Researcher: How does an antibody grip a patch of strands and loops where arginines and lysines sit among an aspartate and several hydrophobic side chains? The target is a B5 domain-containing protein, and the binder is an Fv, numbered sequentially along each chain.

Target: MHKLPSITPQKVIRILERKGFVVDRAKGSHRIYYHSKGGRRVVIPYHRKDLPKGTLMEILKQASIDKEELVKLL

Starting design: VH: QVQLVQSGAEVKKPGASVKVSCKASGYDFTKLHIHWVRQAPGQGLEWMGYIFAINGYASYHQNFKDRVTMTRDTSISTAYMELSRLRSDDTAVYYCARIYSNDEKDELSVIWGQGTTVTVSS VL: DIVMSQSPSSLSASVGDRVTITCKSSQSLYEPQGDSDYLAWYQQKPGKSPKLLIYWADHRASGVPDRFSGSGSGTDFTLTISSLQPEDFATYYCQQNDLKWTFGQGTKLEIK

A model of the two together, with the target as the first chain:
Amino acid sequence: MHKLPSITPQKVIRILERKGFVVDRAKGSHRIYYHSKGGRRVVIPYHRKDLPKGTLMEILKQASIDKEELVKLL
Amino acid sequence: QVQLVQSGAEVKKPGASVKVSCKASGYDFTKLHIHWVRQAPGQGLEWMGYIFAINGYASYHQNFKDRVTMTRDTSISTAYMELSRLRSDDTAVYYCARIYSNDEKDELSVIWGQGTTVTVSS
Amino acid sequence: DIVMSQSPSSLSASVGDRVTITCKSSQSLYEPQGDSDYLAWYQQKPGKSPKLLIYWADHRASGVPDRFSGSGSGTDFTLTISSLQPEDFATYYCQQNDLKWTFGQGTKLEIK
């Protein structure tokens, strides 16, 4: 069982891109990503601070990335 | 300035294929996707699908999925749409289009190619 | 597929009239984290590519006169032209423009 890391949106975005997600659009402080093959949507806040743990969990759920996979991709 | 420039008009016989090109300029072609939309004479706009330029993955509307192929060549910033087994009701103007949101200005734009007329013979 | 239903199919009006065109989607277009609707309006004249008028339901695109306005959220949307000009006689389309696009069938606006 892995603890969630403290991680910025920019680092999560790099992981999403390696997993095949592509940015579709931005609105305000948020970016919308889609997985290119499955169409799975992920909405991510774009700022320089570490993501709150609850927000990171929601992003991982949307992306279908578990904690162990996240740690390996860091 | 951003432009999408399409290939010229085509006349085809039923059963043939057509491949329309869409050359992009004025932006990083690999950062955005290209949509294809057609319009039959006197009719509305019909979305056909899109391609992600960065990886070449394409998704097609159900009505076209077994006759359309979308590809791209990133070295010349060009997207392609090929429609096979043409029928007379494929006579239409075919457009490429690109949507972009500017995160700093909170703006969205859509740029359209000039259209390519495809006439399936008579 | 998200279905976009546009009303009316055609409309006759005079210069100076106020015109409204409605668009209804079969699913909500509202994205709550961005607080925006994936809804656009286009104008198209014969022989020309569509021209973006309104995006995110109520934002005017650059260069679009302020007599054009959009409103609505979720499933029900309206395009309003507050005082028709001669150059506004065209066909108008609504569009849901999330990743997989859908267009309304169009509204032809004709001079009376």
């Amino acid at each position: 069982m892995h603890k969630l890391p403290s991680i910025t949106p920019q680092k999560v975005i790099r992981i999403l891109e390696r997993k095949g997600f592509v940015v579709d659009r931005a609105k305000g402080s948020h970016r919308i990503y889609y997985h290119s093959k499955g169409g799975r949507r992920v909405v991510i806040p774009y700022h320089r601070k570490d993501l709150p743990k609850g927000t990171l969990m929601e992003i991982l759920k949307q992306a279908s990335i578990d904690k162990e996979e996240l740690v390996k991709l860091l | 300035q951003v432009q999408l420039v399409q290939s010229g008009a085509e006349v085809k016989k039923p059963g043939a294929s057509v491949k329309v090109s869409c050359k992009a300029s004025g932006y990083d072609f690999t950062k955005l996707h290209i949509h294809w939309v057609r319009q039959a004479p006197g009719q509305g706009l019909e979305w056909m699908g899109y391609i992600f330029a960065i990886n070449g993955y394409a998704s097609y509307h159900q009505n076209f999925k077994d006759r359309v192929t979308m590809t791209r060549d990133t070295s010349i910033s060009t997207a392609y749409m090929e429609l096979s087994r043409l029928r007379s009701d494929d006579t239409a103007v075919y457009y490429c289009a690109r949507i972009y949101s500017n995160d700093e200005k909170d703006e969205l734009s859509v740029i359209w190619g000039q259209g390519t007329t495809v006439t399936v013979s008579s | 597929d998200i279905v976009m239903s546009q009303s009316p199919s055609s409309l006759s009006a005079s210069v100076g009239d106020r015109v409204t065109i409605t668009c209804k989607s079969s699913q909500s277009l509202y994205e709550p984290q961005g607080d925006s609707d994936y809804l656009a309006w286009y104008q198209q004249k014969p022989g020309k590519s569509p021209k973006l008028l309104i995006y995110w339901a109520d934002h005017r695109a650059s260069g679009v006169p302020d007599r054009f306005s959009g409103s609505g959220s979720g499933t029900d949307f309206t395009l309003t032209i507050s005082s028709l000009q001669p150059e506004d006689f065209a066909t108008y389309y609504c569009q849901q423009n999330d990743l997989k696009w859908t267009f309304g069938q169009g509204t032809k606006l004709e001079i009376k």

Modeller: It has to accommodate both charge and shape. All structures and binding effects here are computed predictions, not measurements. Each round compares one change with the reference, the best design so far.

Researcher: Does changing heavy-chain Asp103 to Tyr, in CDR-H3, weaken predicted binding?

Modeller: No, it strengthens it, and this becomes the reference. Asp forms a salt bridge with target Arg31, while Tyr lies against Arg31 and Ala26. The pose also shifts, bringing heavy-chain Lys31 to target Glu17 and rearranging contacts around target Ser36, so the gain need not come from the ring itself.

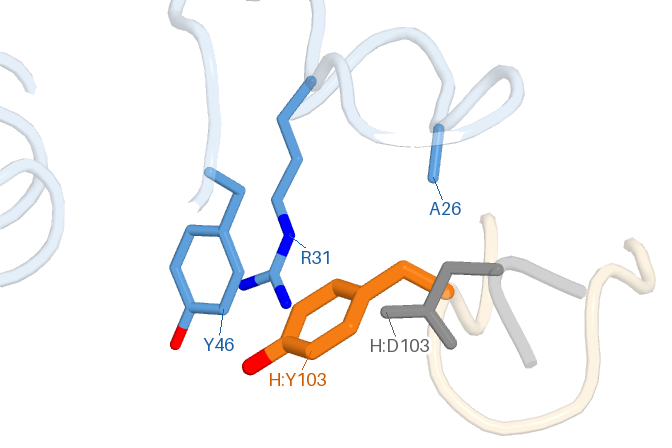
Heavy-chain Asp103 to Tyr, with the old side chain gray, the new one orange, and target Ala26, Arg31 and Tyr46 blue. Each close-up shows one of several predicted models, with close polar atoms joined by dashes; only those that persist from model to model count as bonds in the text.

Researcher: I'm curious whether light-chain Tyr38 to Glu, in CDR-L1, holds the target more firmly than the reference does.

Modeller: No, far less firmly in the prediction, so Tyr stays. It rests against target Asp24 and hydrogen-bonds to it, whereas Glu yields no reliable pose. Losing the ring and putting one carboxylate near another are both plausible causes.

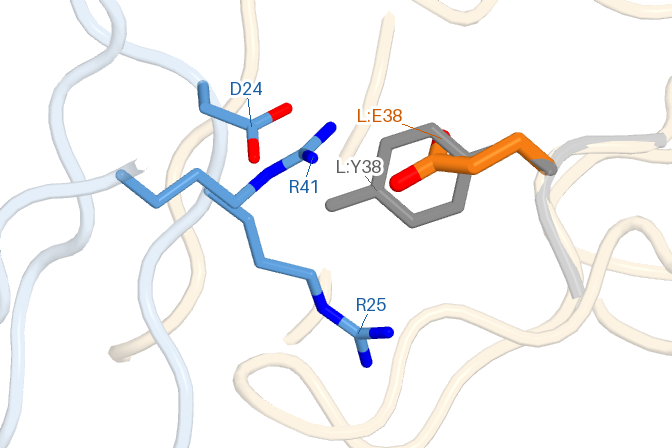
Light-chain Tyr38 to Glu, overlaid on the earlier pose, with target Asp24, Arg25 and Arg41.

Researcher: Is the predicted effect of heavy-chain Tyr103 to Glu on affinity positive, negative or null?

Modeller: Strongly negative, and the reference stands. Tyr covers target Ala26 and Arg31, but with Glu the binder cannot be placed with confidence. Both acids fare worse than Tyr, suggesting that negative charge suits this position poorly despite the nearby arginine.

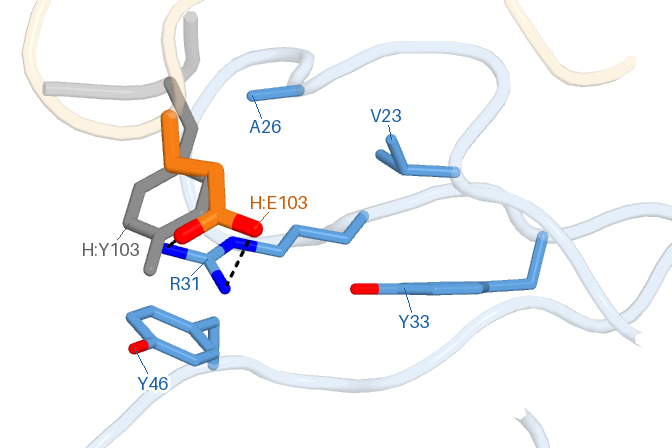
Heavy-chain Tyr103 to Glu, with target Ala26, Arg31 and their neighbours.

Researcher: Assess whether light-chain His59 to Asp, in CDR-L2, damages binding.

Modeller: It doesn't; predicted binding improves, and Asp is carried forward. His has no consistent partner, while Asp makes a salt bridge with target Lys27. That pairing probably helps, though the pose moves too, adding hydrogen bonds from heavy-chain Asn55 to target Ser36 and from light-chain Tyr38 to target Arg41.

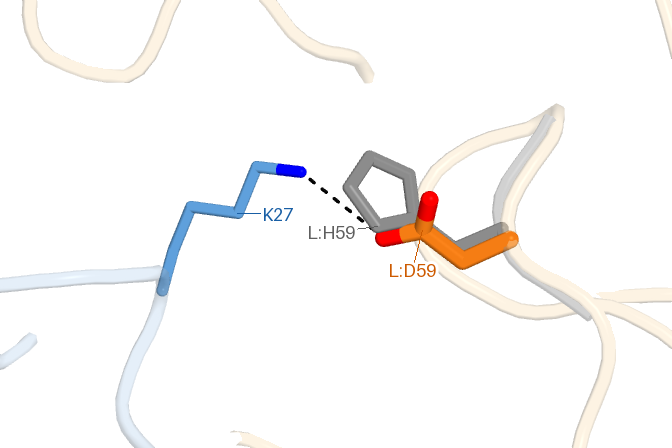
Light-chain His59 to Asp beside target Lys27, with the old binder overlaid on the new pose.

Researcher: Does light-chain Tyr38 to Phe make a weaker binder?

Modeller: No, the prediction is a stronger one, and it becomes the reference. Tyr now lies against target Arg25 and Arg41, hydrogen-bonding to the latter. Phe gives up that bond, keeps both packing contacts and adds target Ile32. Nearby, light-chain Glu31 trades its salt bridge with target Arg41 for packing. The site seems to prefer a ring without a polar tip.

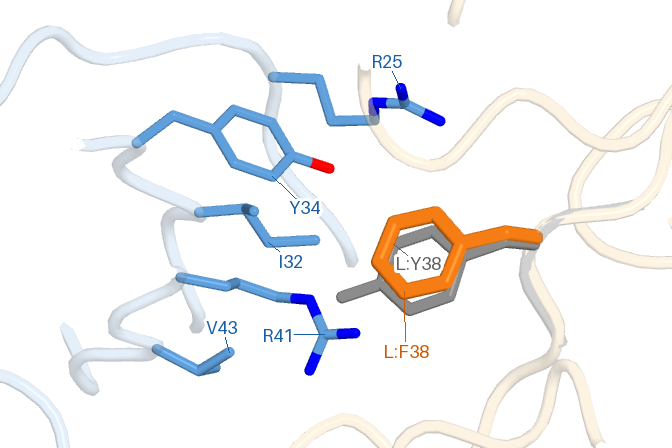
Light-chain Tyr38 to Phe, with target Arg25, Ile32, Tyr34, Arg41 and Val43.

Researcher: Would light-chain Asp98 to Tyr, in CDR-L3, give a firmer hold than the reference?

Modeller: No, a much looser one is predicted, so Asp remains. It hydrogen-bonds to target Tyr34 and pairs with the charge of Arg41. The variant has no trustworthy pose to inspect, but a bulky ring may fit badly between those partners.

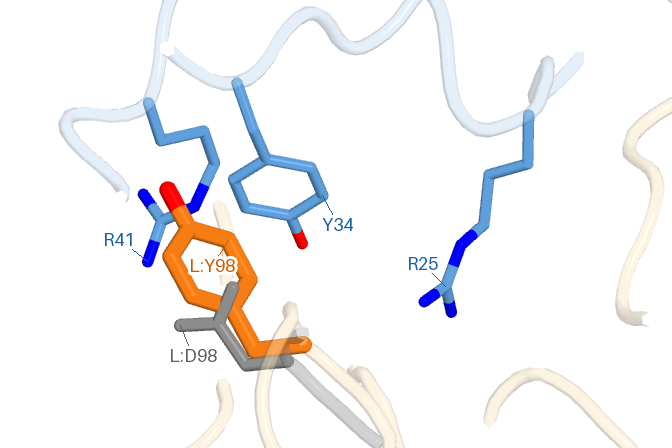
Light-chain Asp98 to Tyr, overlaid on the earlier pose, with target Arg25, Tyr34 and Arg41.

Researcher: For heavy-chain His33 to Ile, in CDR-H1, is the modelled effect on affinity positive, negative or null?

Modeller: Positive, and Ile joins the reference. His touches target Val22, Val23 and Asp24, with a hydrogen bond to the Val23 backbone. Ile touches only Asp24, but heavy-chain Phe52 gains contact with target Val22, Tyr34 and His35. The benefit may come from letting that neighbouring ring settle.

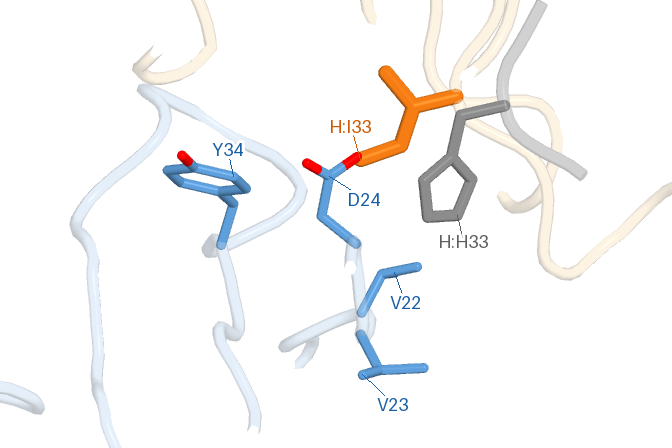
Heavy-chain His33 to Ile, with target Val22, Val23, Asp24 and Tyr34.

Researcher: Assess whether light-chain Asn97 to Gln, in CDR-L3, harms binding.

Modeller: It doesn't; computed binding is stable, and the reference keeps Asn. Both residues hydrogen-bond to target Arg25 through backbone and side chain. The longer Gln also leans on Arg25, but light-chain Phe38 loses target Ile32, so the differences may cancel.

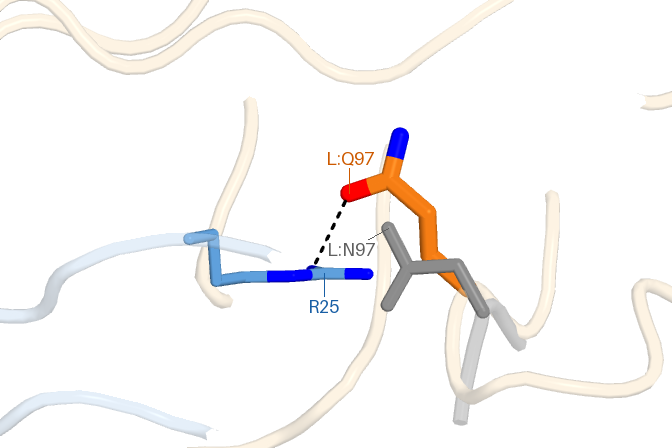
Light-chain Asn97 to Gln, with target Arg25.

Researcher: Does light-chain Asp98 to Gln weaken the binder?

Modeller: No, predicted binding is essentially unchanged, and Asp stays. A hydrogen bond to target Arg41 replaces the salt bridge, and the bond to target Tyr34 goes. The charge thus appears dispensable, which points to size or shape as the trouble with Tyr here.

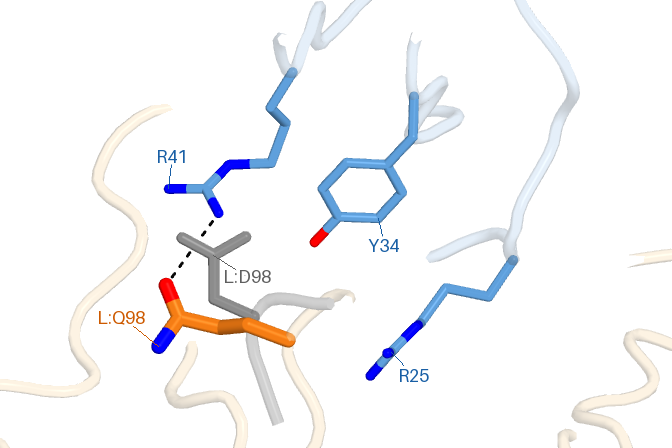
Light-chain Asp98 to Gln, with target Arg25, Tyr34 and Arg41.

Researcher: I wonder whether heavy-chain Ile99 to Trp, in CDR-H3, grips more firmly than the reference.

Modeller: No, about as firmly in the model, so Ile is retained. Either side chain sits against target Arg25. With Trp, heavy-chain Ser101 loses its contact with that arginine and light-chain Phe38 loses target Ile32, so the extra bulk may simply displace other packing.

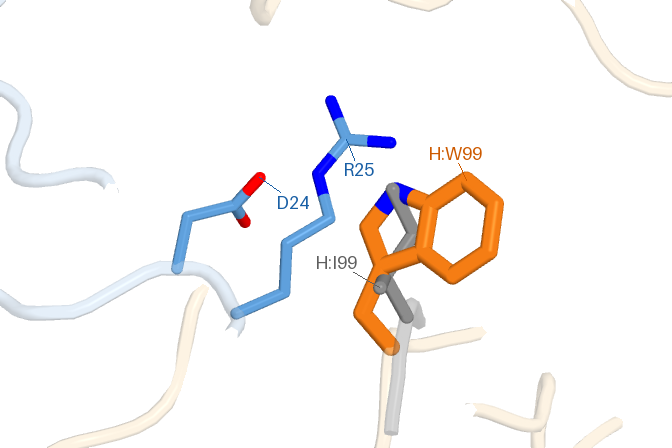
Heavy-chain Ile99 to Trp, with target Asp24 and Arg25.

Researcher: Is light-chain Gly34 to Arg, in CDR-L1, positive, negative or null for predicted affinity?

Modeller: Null, and Gly stays. Gly only grazes target Lys27, whereas Arg hydrogen-bonds to its backbone and reaches target His30. Other contacts reshuffle, with light-chain Trp56 losing its bond to the target Ala26 backbone. It looks like an even exchange.

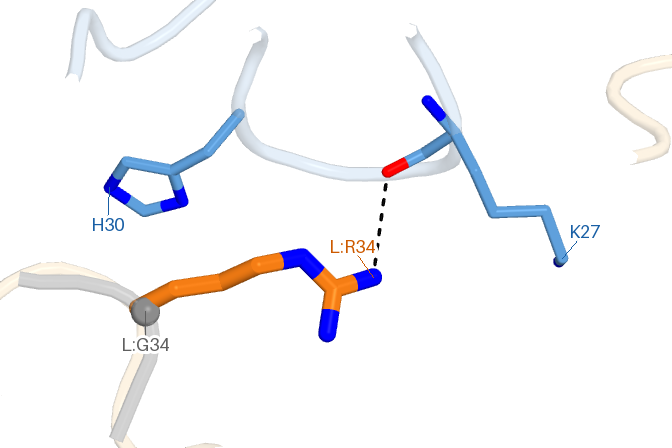
Light-chain Gly34 to Arg, with target Lys27 and His30.

Researcher: Tell me whether light-chain Trp56 to Tyr, in CDR-L2, damages binding.

Modeller: It doesn't; modelled binding holds steady, and the reference keeps Trp. Both rings lie against target Arg25 and Lys27 and hydrogen-bond to the Ala26 backbone. Tyr swaps packing against target Ile32 for Ala26. An aromatic hydrogen-bond donor of either size seems sufficient.

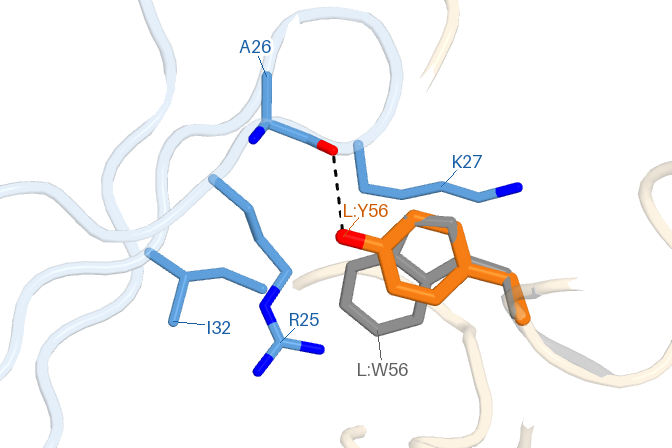
Light-chain Trp56 to Tyr, with target Arg25, Ala26, Lys27 and Ile32.

Researcher: Does heavy-chain Tyr57 to Gln, in CDR-H2, make binding weaker?

Modeller: No, it is predicted to be about the same, and Tyr remains. Tyr spans the target loop at Ser36, Lys37 and Gly38. Gln still covers the first two, suggesting that this contact does not require a ring.

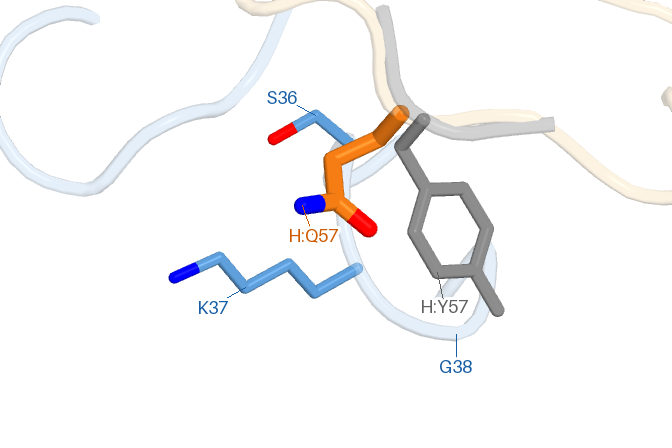
Heavy-chain Tyr57 to Gln, with target Ser36, Lys37 and Gly38.

Researcher: With light-chain Leu99 to Ile, in CDR-L3, is the target held more firmly than by the reference?

Modeller: No, just as firmly by prediction, so Leu stays. Both press against target Tyr34 and hydrogen-bond to it through their own backbone. Ile drops the contact with target Gly39, apparently at little cost.

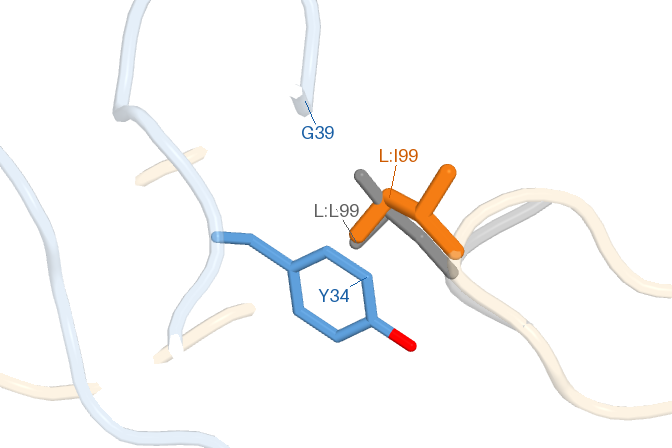
Light-chain Leu99 to Ile, with target Tyr34 and Gly39.

Researcher: Is the expected effect of heavy-chain Tyr103 to Thr on affinity positive, negative or null?

Modeller: Null, and Tyr is kept. Thr only brushes target Ala26 and Arg31, where Tyr makes fuller contact. Since a small neutral residue matches the ring, Tyr's advantage over Asp and Glu probably owes more to the absence of charge than to packing.

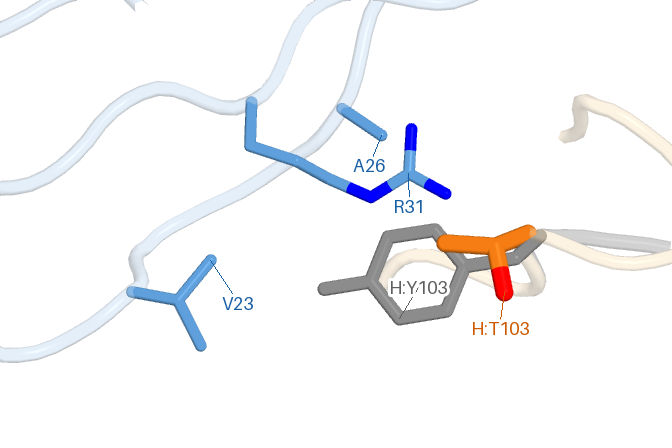
Heavy-chain Tyr103 to Thr, with target Val23, Ala26 and Arg31.

Researcher: Assess whether heavy-chain Asp28 to Thr, in CDR-H1, hurts binding.

Modeller: It doesn't; predicted binding is stable, and the reference stands. Neither residue makes lasting contact with the target, which likely explains the indifference.

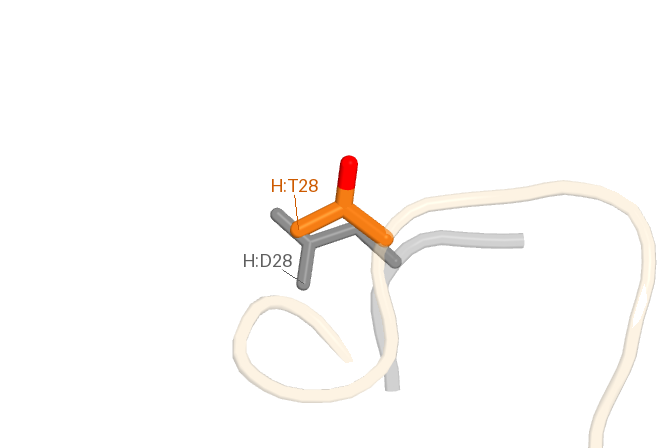
Heavy-chain Asp28 to Thr, with no target residue close enough to draw.

Researcher: Which design comes out best overall?

Modeller: The one combining heavy-chain His33 to Ile and Asp103 to Tyr with light-chain Tyr38 to Phe and His59 to Asp. It is predicted to bind far better than the start, with a confidently modelled interface.

Final design: VH: QVQLVQSGAEVKKPGASVKVSCKASGYDFTKLIIHWVRQAPGQGLEWMGYIFAINGYASYHQNFKDRVTMTRDTSISTAYMELSRLRSDDTAVYYCARIYSNYEKDELSVIWGQGTTVTVSS VL: DIVMSQSPSSLSASVGDRVTITCKSSQSLYEPQGDSDFLAWYQQKPGKSPKLLIYWADDRASGVPDRFSGSGSGTDFTLTISSLQPEDFATYYCQQNDLKWTFGQGTKLEIK

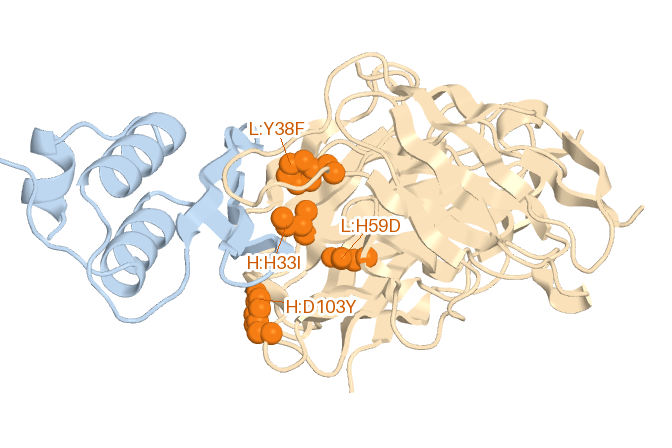
The whole final complex, with the target pale blue, the binder pale orange and the side chains that differ from the start as orange spheres.

Researcher: What does this target want from a binder?

Modeller: The predictions favor aromatic packing around target Arg25 and its neighbours, with Phe at light-chain 38 and Trp or Tyr at light-chain 56. They also favor polar partners for the basic groups: light-chain Asp59 for target Lys27, Asn or Gln at light-chain 97 for target Arg25, and Asp or Gln at light-chain 98 for target Arg41. Leu or Ile at light-chain 99 covers target Tyr34.

On the heavy chain, they favor Ile33, with Phe52 lying across target Val22, Tyr34 and His35, and a neutral residue such as Tyr or Thr at 103. They argue against an acid at heavy-chain 103, Glu at light-chain 38 and Tyr at light-chain 98. Basic as this surface is, the value of a negative charge depends on where it sits.